A binder for this site on the DUF2251 domain-containing protein from Alphaproteobacteria faces a mixed chemical problem. Nonpolar side chains, including prolines and aromatic rings, lie among charged groups and loop backbone, and covering the former means displacing water from some of the latter.

Target sequence: MIGETVRFTASDGKCAIVIEDDGRVGYAYLLDSRGEICGDVWLYNRCPAPDVPEWHDPSGAPFANPLAYVQCCTEFRFPNSSADIDIDWACEDGACLARIFMKKKLVAVLKNGAKPGWALLAKKDGPLAKSLK

Starting minibinder, 93 residues: MVTLEELREEVEEFKKEVNEVLKKIFEKSDDMSPEEEYELIEQVLHVIRKLKALKLRVKFADEEDAEKIEEIIGESKEEIREELEEIEEKVEQ

The two are predicted to dock like this:
């Protein structure tokens, strides 16, 4: 996954997930049928979590989530390739919903209109991801 | 005839333009309350998402769609510039 941008298209072609991993952070983007981003979520830091939020320097996007927003999960394992990633698609009131699994562990949920989505590794709600719980 | 490579270069150049404006916005935001700062971050992330969408459109496009994508890019650049102006006005109040 490092240095890769991968697209997963729903079987009906009406939405897609793009996962981007630049070797520093992983992000997912939910695309609608027009190709617009209708949801997104921070997935993980590969870099050490910064002590200070990065979003005060917009040129540094995509941002790492700072330490206060990150939790450990011993069951989480970084994806090595797109083969480690599975998308479970759903429809909720006519809106696309995607559940992202990495090595069979639920890592994120994205929903049309939810910016940000929900991430396993988010300790609490923040601008980059909401907590799954 | 425009090519996808030319569009990719255009999007990257526009990203530089946007980042320069966003940097100036954040230089003026040092005195904001935590609530005001959170609202600013959400607006800035909205702009960053629009830039990302343009990059992805070019990355996954077929060459035959290049002229349609060029039109979409032009419209999106206008929208982003307008949104940046609104953010600048809000920060300066």
């Amino acid at each position: 996954m490092i240095g890769e941008t991968v697209r997963f298209t729903a079987s009906d072609g009406k939405c897609a997930i793009v996962i981007e991993d630049d070797g520093r952070v992983g992000y997912a983007y939910l695309l609608d049928s027009r190709g617009e981003i209708c949801g997104d979520v921070w997935l993980y830091n590969r870099c050490p979590a910064p002590d200070v939020p990065e979003w005060h320097d917009p040129s540094g996007a995509p941002f790492a989530n700072p330490l206060a927003y990150v939790q450990c999960c011993t069951e989480f394992r970084f994806p090595n390739s797109s083969a480690d990633i599975d998308i479970d698609w759903a429809c909720e009131d006519g809106a696309c919903l995607a559940r992202i699994f990495m090595k069979k562990k639920l890592v994120a949920v994205l929903k049309n209109g939810a910016k940000p989505g929900w991430a396993l590794l988010a300790k609490k709600d923040g601008p980059l991801a909401k907590s799954l719980k | 005839m425009v090519t996808l490579e030319e569009l990719r270069e255009e999007v990257e150049e526009f990203k530089k333009e946007v980042n320069e404006v966003l940097k100036k916005i954040f230089e003026k935001s040092d005195d904001m309350s935590p609530e005001e700062e959170y609202e600013l971050i959400e607006q800035v992330l909205h702009v960053i998402r629009k830039l990302k969408a343009l990059k992805l459109r070019v990355k996954f496009a077929d060459e035959e769609d290049a002229e349609k994508i060029e039109e979409i890019i032009g419209e999106s650049k206008e929208e982003i510039r307008e949104e940046l102006e609104e953010i600048e006005e809000k920060v300066e109040q």

All structures and binding effects described here are model predictions, not experimental findings. The binder's second helix supplied most of the starting interface, while its first helix lay near target P58. A script chose the replacements, and each trial was built on and compared with the current lead, the best design so far. Replacements were carried forward only where stated.

## Trial 1

F26W changed a first-helix ring resting on target H56 and P58, while R57A removed a second-helix arginine bonded to target R34 and E36. Predicted binding improved, and both were kept. W26 packed against target W55 and hydrogen-bonded to its backbone, which phenylalanine's ring cannot do. This may have outweighed the contacts lost at A57, although neither replacement was tested alone.

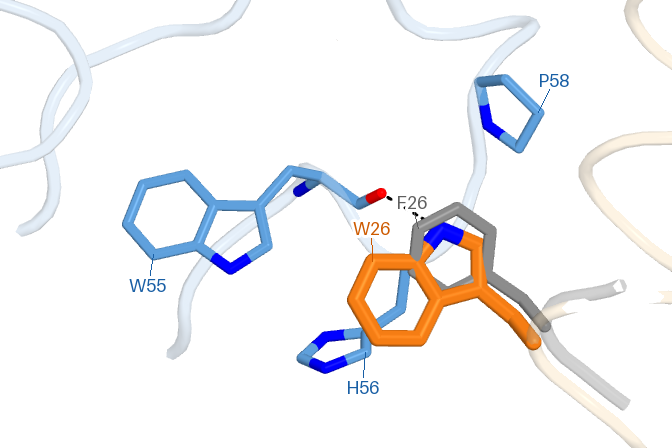
F26W, with the old side chain gray, the new one orange, and target W55, H56 and P58 blue. The close-ups each come from a single predicted structure, whose polar contacts are dashed; the description keeps to bonds found in a majority of the models.

## Trial 2

W26Q replaced the indole beside target W55 and H56, alongside M1G and E71K outside the interface. The variant came out behind in the prediction. Q26 bonded to the backbone of target H56 but left W55, suggesting that another hydrogen bond could not substitute for the ring's fit.

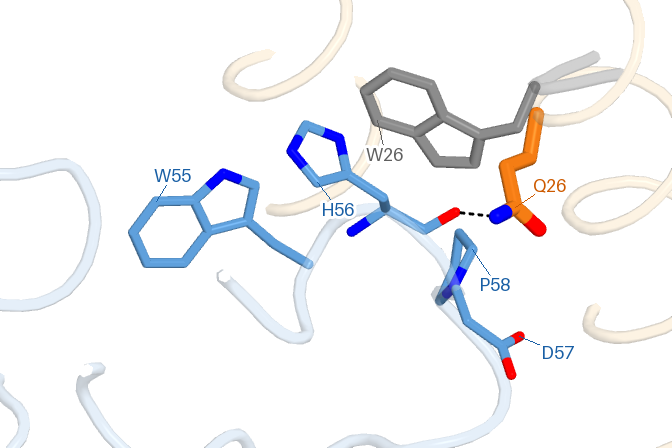
W26Q beside target W55, H56, D57 and P58.

## Trial 3

On the second helix, A53S altered an alanine touching target I37, and A57K one with no steady partner. The pair came out ahead in the prediction and entered the current lead. S53 hydrogen-bonded to the backbone of target I37, while K57 bonded to that of R34 and formed a salt bridge with E36. Both plausibly satisfied this loop's polar groups.

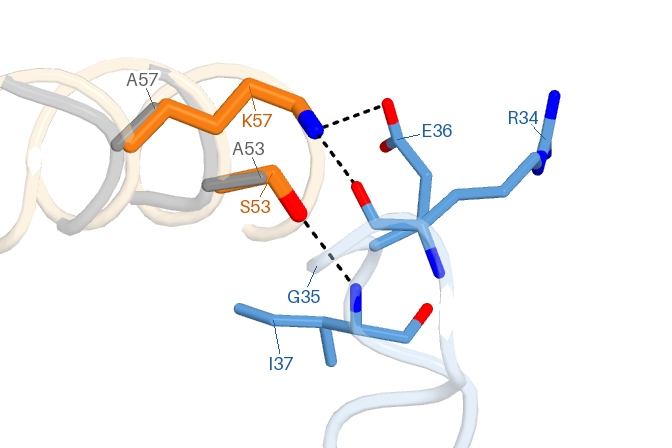
A53S and A57K beside target R34, G35, E36 and I37.

## Trial 4

L45V shortened a leucine against target F63, P127 and L128, and R49W replaced the arginine paired with target D40. Predicted binding was greatly reduced. V45 no longer reached its nonpolar patch, and W49 kept its neighbours without the salt bridge. Lost packing, added bulk or both may have been responsible.

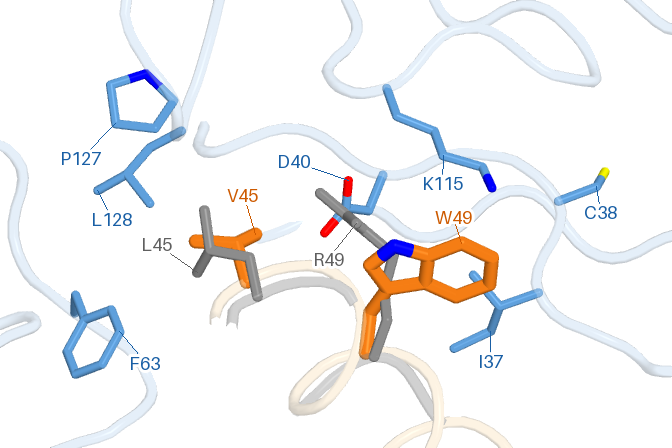
L45V and R49W near target D40, F63, K115, P127 and L128.

## Trial 5

E37Q changed a hydrogen-bond partner of target H56, and K52V a lysine that crossed target Y29 and I37 to pair with E20. Predicted binding fell. Q37 lost steady contact and V52 retained only the packing, so the missing polar interactions probably mattered.

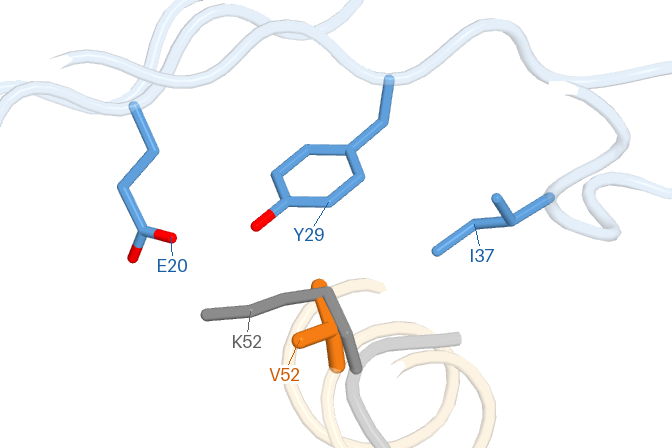
K52V beside target E20, Y29 and I37.

## Trial 6

K52A cut back the same partner of target E20, while F60M replaced a ring lying over target strand residues T5, R7 and V18. This design came out far behind in the prediction. A52 merely grazed the target, and M60 touched only target R7. Losing charge pairing and surface coverage together was the likely cost.

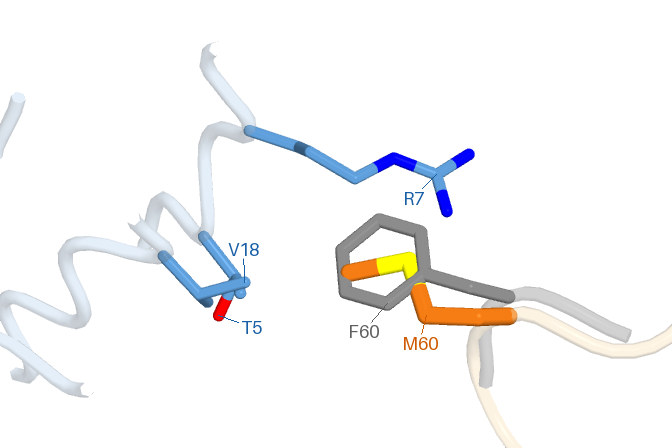
F60M beside target T5, R7 and V18.

## Trial 7

W26Q and I41M changed neighbours of target W55, and R49M removed the charge facing target D40. Predicted binding dropped sharply. The binder could not be placed reliably, so no contacts explain the result.

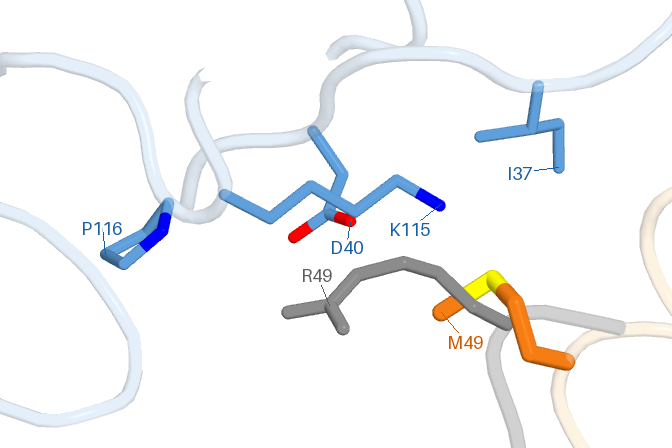
R49M near target I37, D40, K115 and P116.

## Trial 8

N19L altered a first-helix contact with target P58, and S53A removed the hydroxyl bonded to target I37. Predicted binding was essentially unchanged. L19 touched target P58 and S59, while A53 still packed on I37. New contacts may have offset the lost bond, or it contributed little.

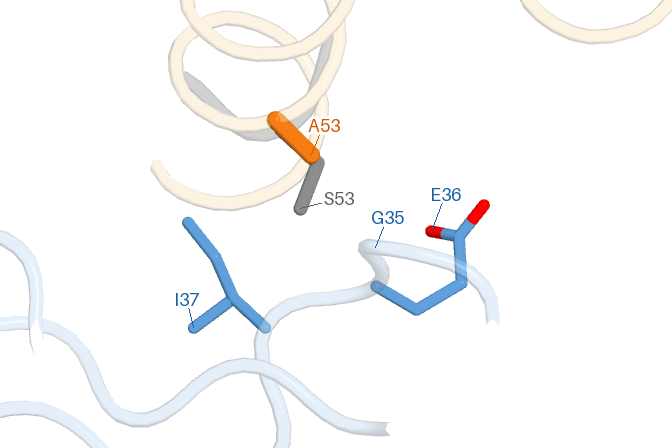
S53A beside target G35, E36 and I37.

## Trial 9

L22M replaced a leucine against target P58, and Y38A a tyrosine that only brushed target P127. The prediction put this pair far behind. Neither new residue held a contact, and binder W26 lost its hold on target W55. The original side chains may have helped seat this end of the binder.

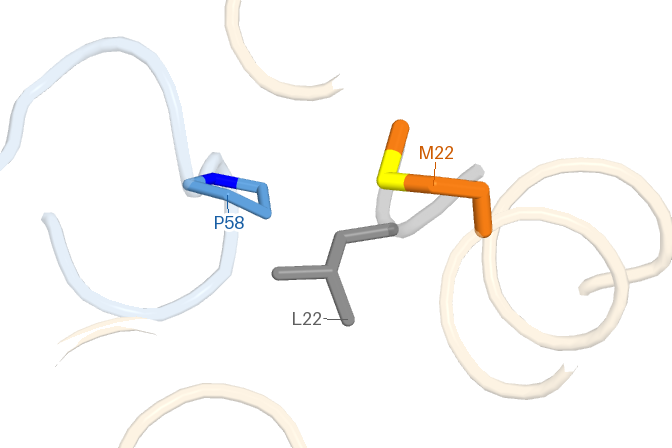
L22M near target P58.

## Trial 10

K55D reversed a charge paired with target E20, and K59M changed a lysine resting on target T5. The variant came out about level in the prediction. D55 made no steady contact, while M59 preserved the packing. The lost salt bridge appeared dispensable, perhaps because binder K52 still paired with the same glutamate.

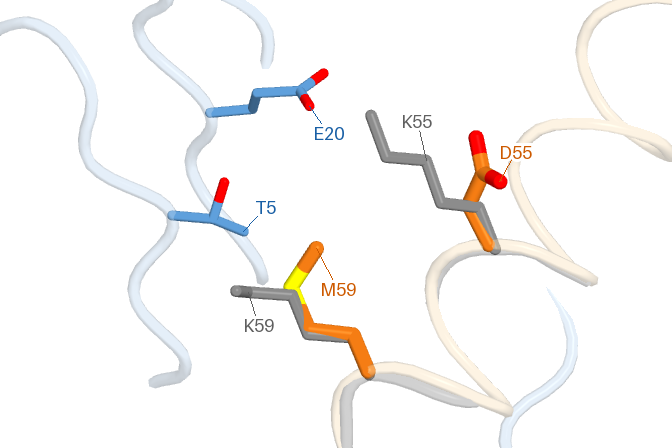
K55D and K59M near target T5 and E20.

## Trial 11

L22F, E37M and K52M changed partners of target P58, H56 and E20, respectively. A large reduction in predicted binding followed. All the new side chains packed on the target, but M37 lacked the hydrogen bond, M52 lacked the salt bridge, and binder W26 lost its backbone bond. Nonpolar contact apparently could not compensate.

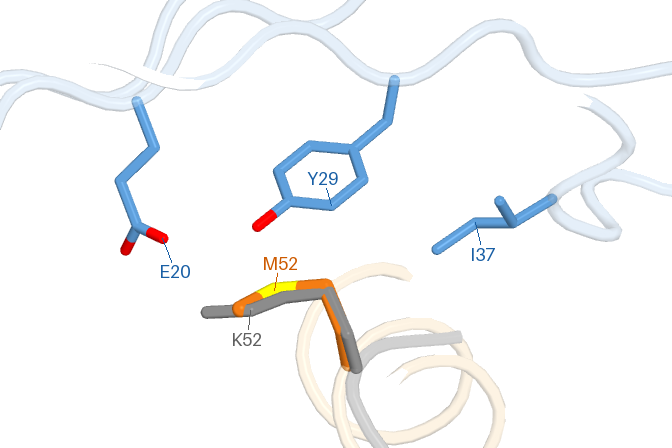
K52M beside target E20, Y29 and I37.

## Trial 12

I41Y enlarged a residue against target W55 and P127, K55E reversed a charge facing E20, and F60I replaced the ring over T5, R7 and V18. Predicted binding was much reduced. Y41 bonded to target H56 but left P127, and binder W26 lost target W55. I60 held only target R7, while E55 sat near the like-charged target E20. Disturbed packing and repulsion could each have contributed.

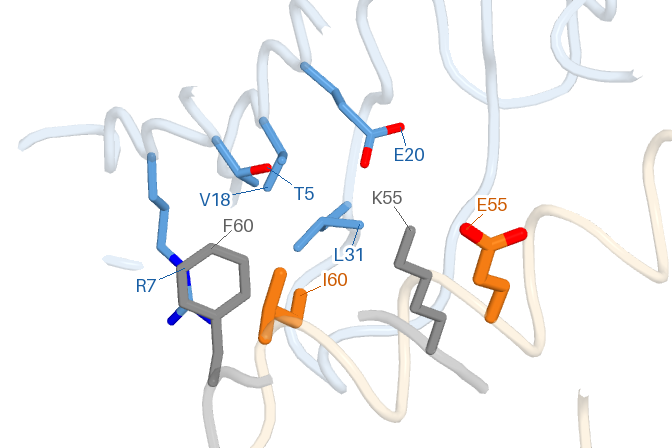
F60I and K55E near target T5, R7, V18 and E20.

## Trial 13

L56F enlarged a leucine on target V18, Y29 and I37, and F60Y added a hydroxyl to the ring over T5, R7 and V18. The prediction hardly moved. F56 kept the same partners, and Y60 retained target R7 and V18, suggesting that this surface had room for larger side chains without rewarding them.

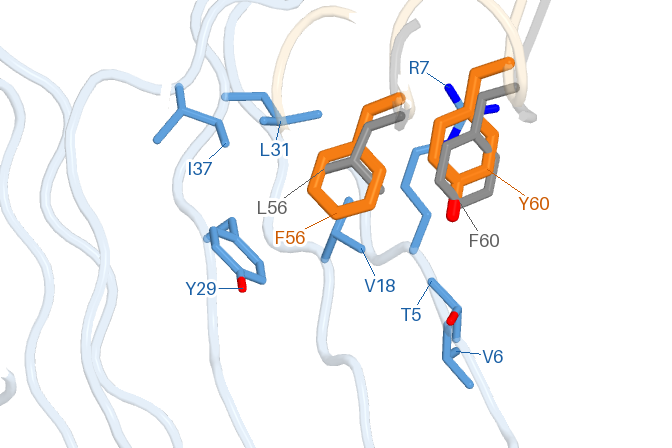
L56F and F60Y near target T5, R7, V18, Y29 and I37.

## Trial 14

W26T shrank the indole bonded to target W55, while I41M changed the branched side chain against W55 and P127. The design fell far behind in the prediction. Its placement was too uncertain to interpret, though trial 7 had similarly changed both positions, hinting that they help anchor the binder.

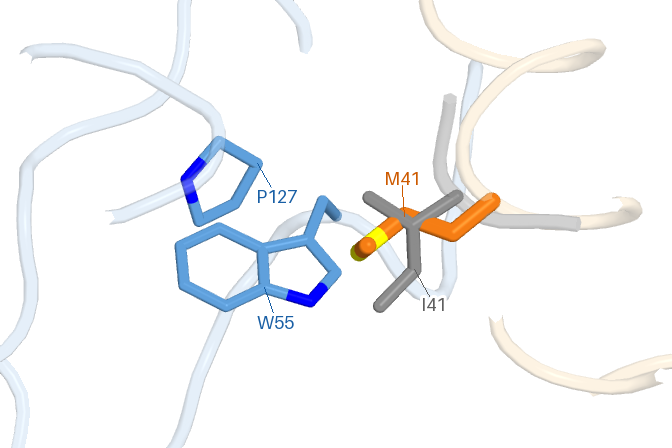
I41M near target W55 and P127.

## Trial 15

K23N changed a lysine skimming target P58, and L56A shortened the leucine covering target V18, Y29 and I37. Predicted binding declined steeply. N23 remained marginal, A56 lost contact, and binder W26 and K57 lost their bonds to the target backbone. Uncovering the nonpolar patch seems the likelier cause.

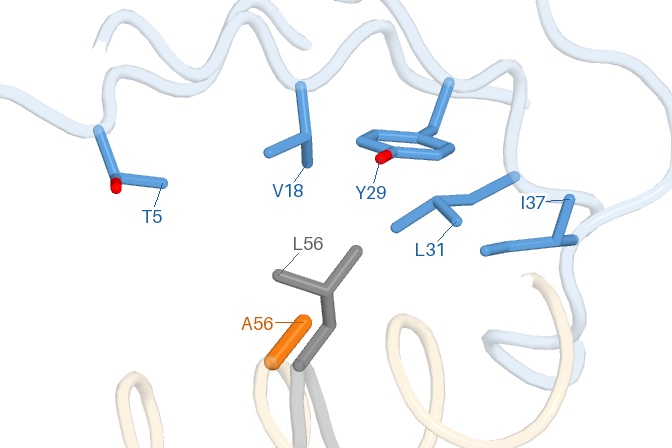
L56A near target V18, Y29 and I37.

## Trial 16

K52R and K57R exchanged the lysines paired with target E20 and E36 for arginines. Predicted binding was reduced. R52 kept its salt bridge and bonded to target Y29, whereas R57 lost its pairing with target E36. The broader arginine tips may have fitted less well despite carrying the same charge.

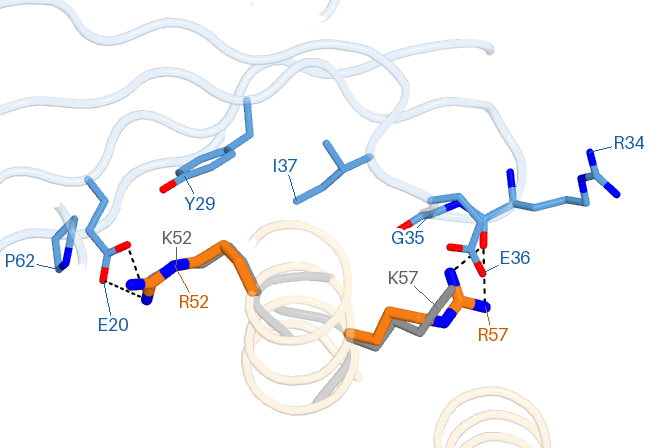
K52R and K57R beside target E20, Y29, R34 and E36.

## Trial 17

K23E changed the lysine grazing target P58, E42M a second-helix glutamate without a steady partner, and R49L the arginine touching target I37, D40 and K115. This combination improved predicted binding and became the current lead.

M42 reached target P127, and binder Y38 settled against it too. L49 gave up the salt bridge to target D40 but added packing on Y29, and carried no positive charge beside K115. E23 packed on target P58, though close to the like-charged D57. Better nonpolar coverage probably outweighed the electrostatic costs, but no single replacement can be credited.

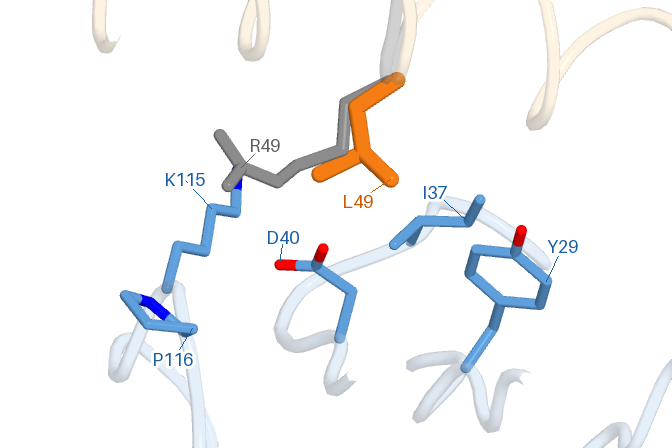
R49L beside target Y29, I37, D40 and K115.

## Trial 18

L45W enlarged the leucine on target F63, P127 and L128, and K52R again altered the partner of target E20. The result trailed the current lead in the prediction. R52 kept its pairing, while W45 reached target Y27 and bonded to D40 but left P127. Binder L49 lost target I37 and K115, suggesting that the indole disturbed neighbouring packing.

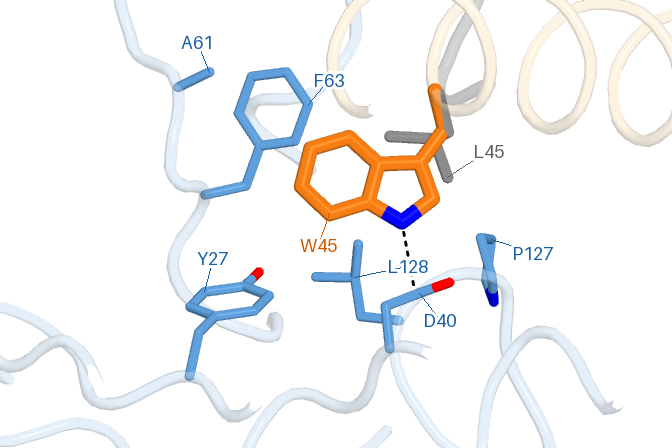
L45W near target Y27, D40, F63, P127 and L128.

## Trial 19

Y38V shortened the tyrosine on target P127, and S53H replaced a serine that now bonded to target E36 and touched I37. Predicted binding was strongly reduced. V38 lost contact, whereas H53 preserved the serine's interactions. The missing ring offers the simpler explanation, although a poor histidine fit cannot be excluded.

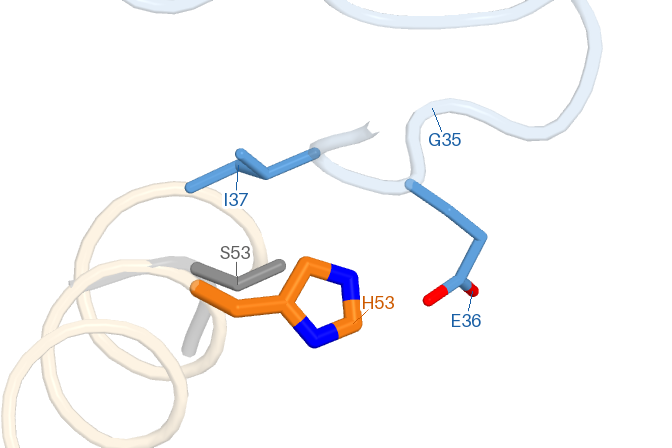
S53H beside target G35, E36 and I37.

## What the target favors

The best design overall came from trial 17: MVTLEELREEVEEFKKEVNEVLEKIWEKSDDMSPEEEYELIMQVLHVILKLKSLKLKVKFADEEDAEKIEEIIGESKEEIREELEEIEEKVEQ

It carried K23E, F26W, E42M, R49L, A53S and R57K, and came out far ahead of the start in predicted binding, with a confidently modelled interface.

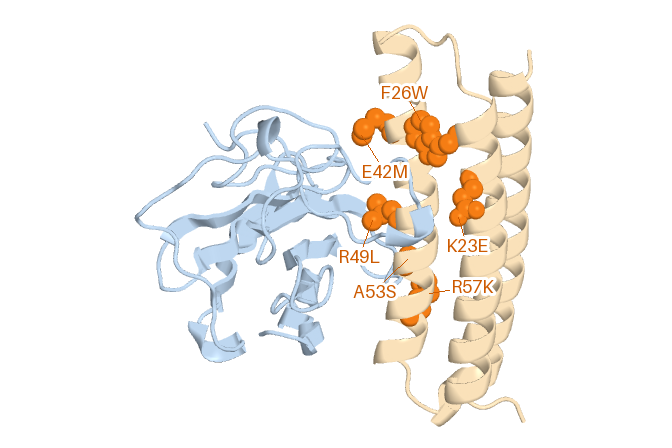
The final complex, with the target pale blue, the binder pale orange and side chains that differ from the start as orange spheres.

Because replacements came in groups, the preferences at individual positions remain inferences. The predictions favored tryptophan at binder position 26 and isoleucine at 41 around target W55, with leucine at 22 against target P58. They also favored nonpolar coverage of target P127 by binder Y38, M42 and L45, and of the target strands by L49, a leucine or phenylalanine at 56 and an aromatic ring at 60.

Among polar contacts, they favored binder lysines at 52 and 57 facing target E20 and E36, and binder E37 beside target H56. Binder positions 19, 55 and 59 appeared more tolerant. The predictions argued against shrinking the main nonpolar side chains, placing bulky rings at 41, 45 or 49, and replacing K52, even with arginine.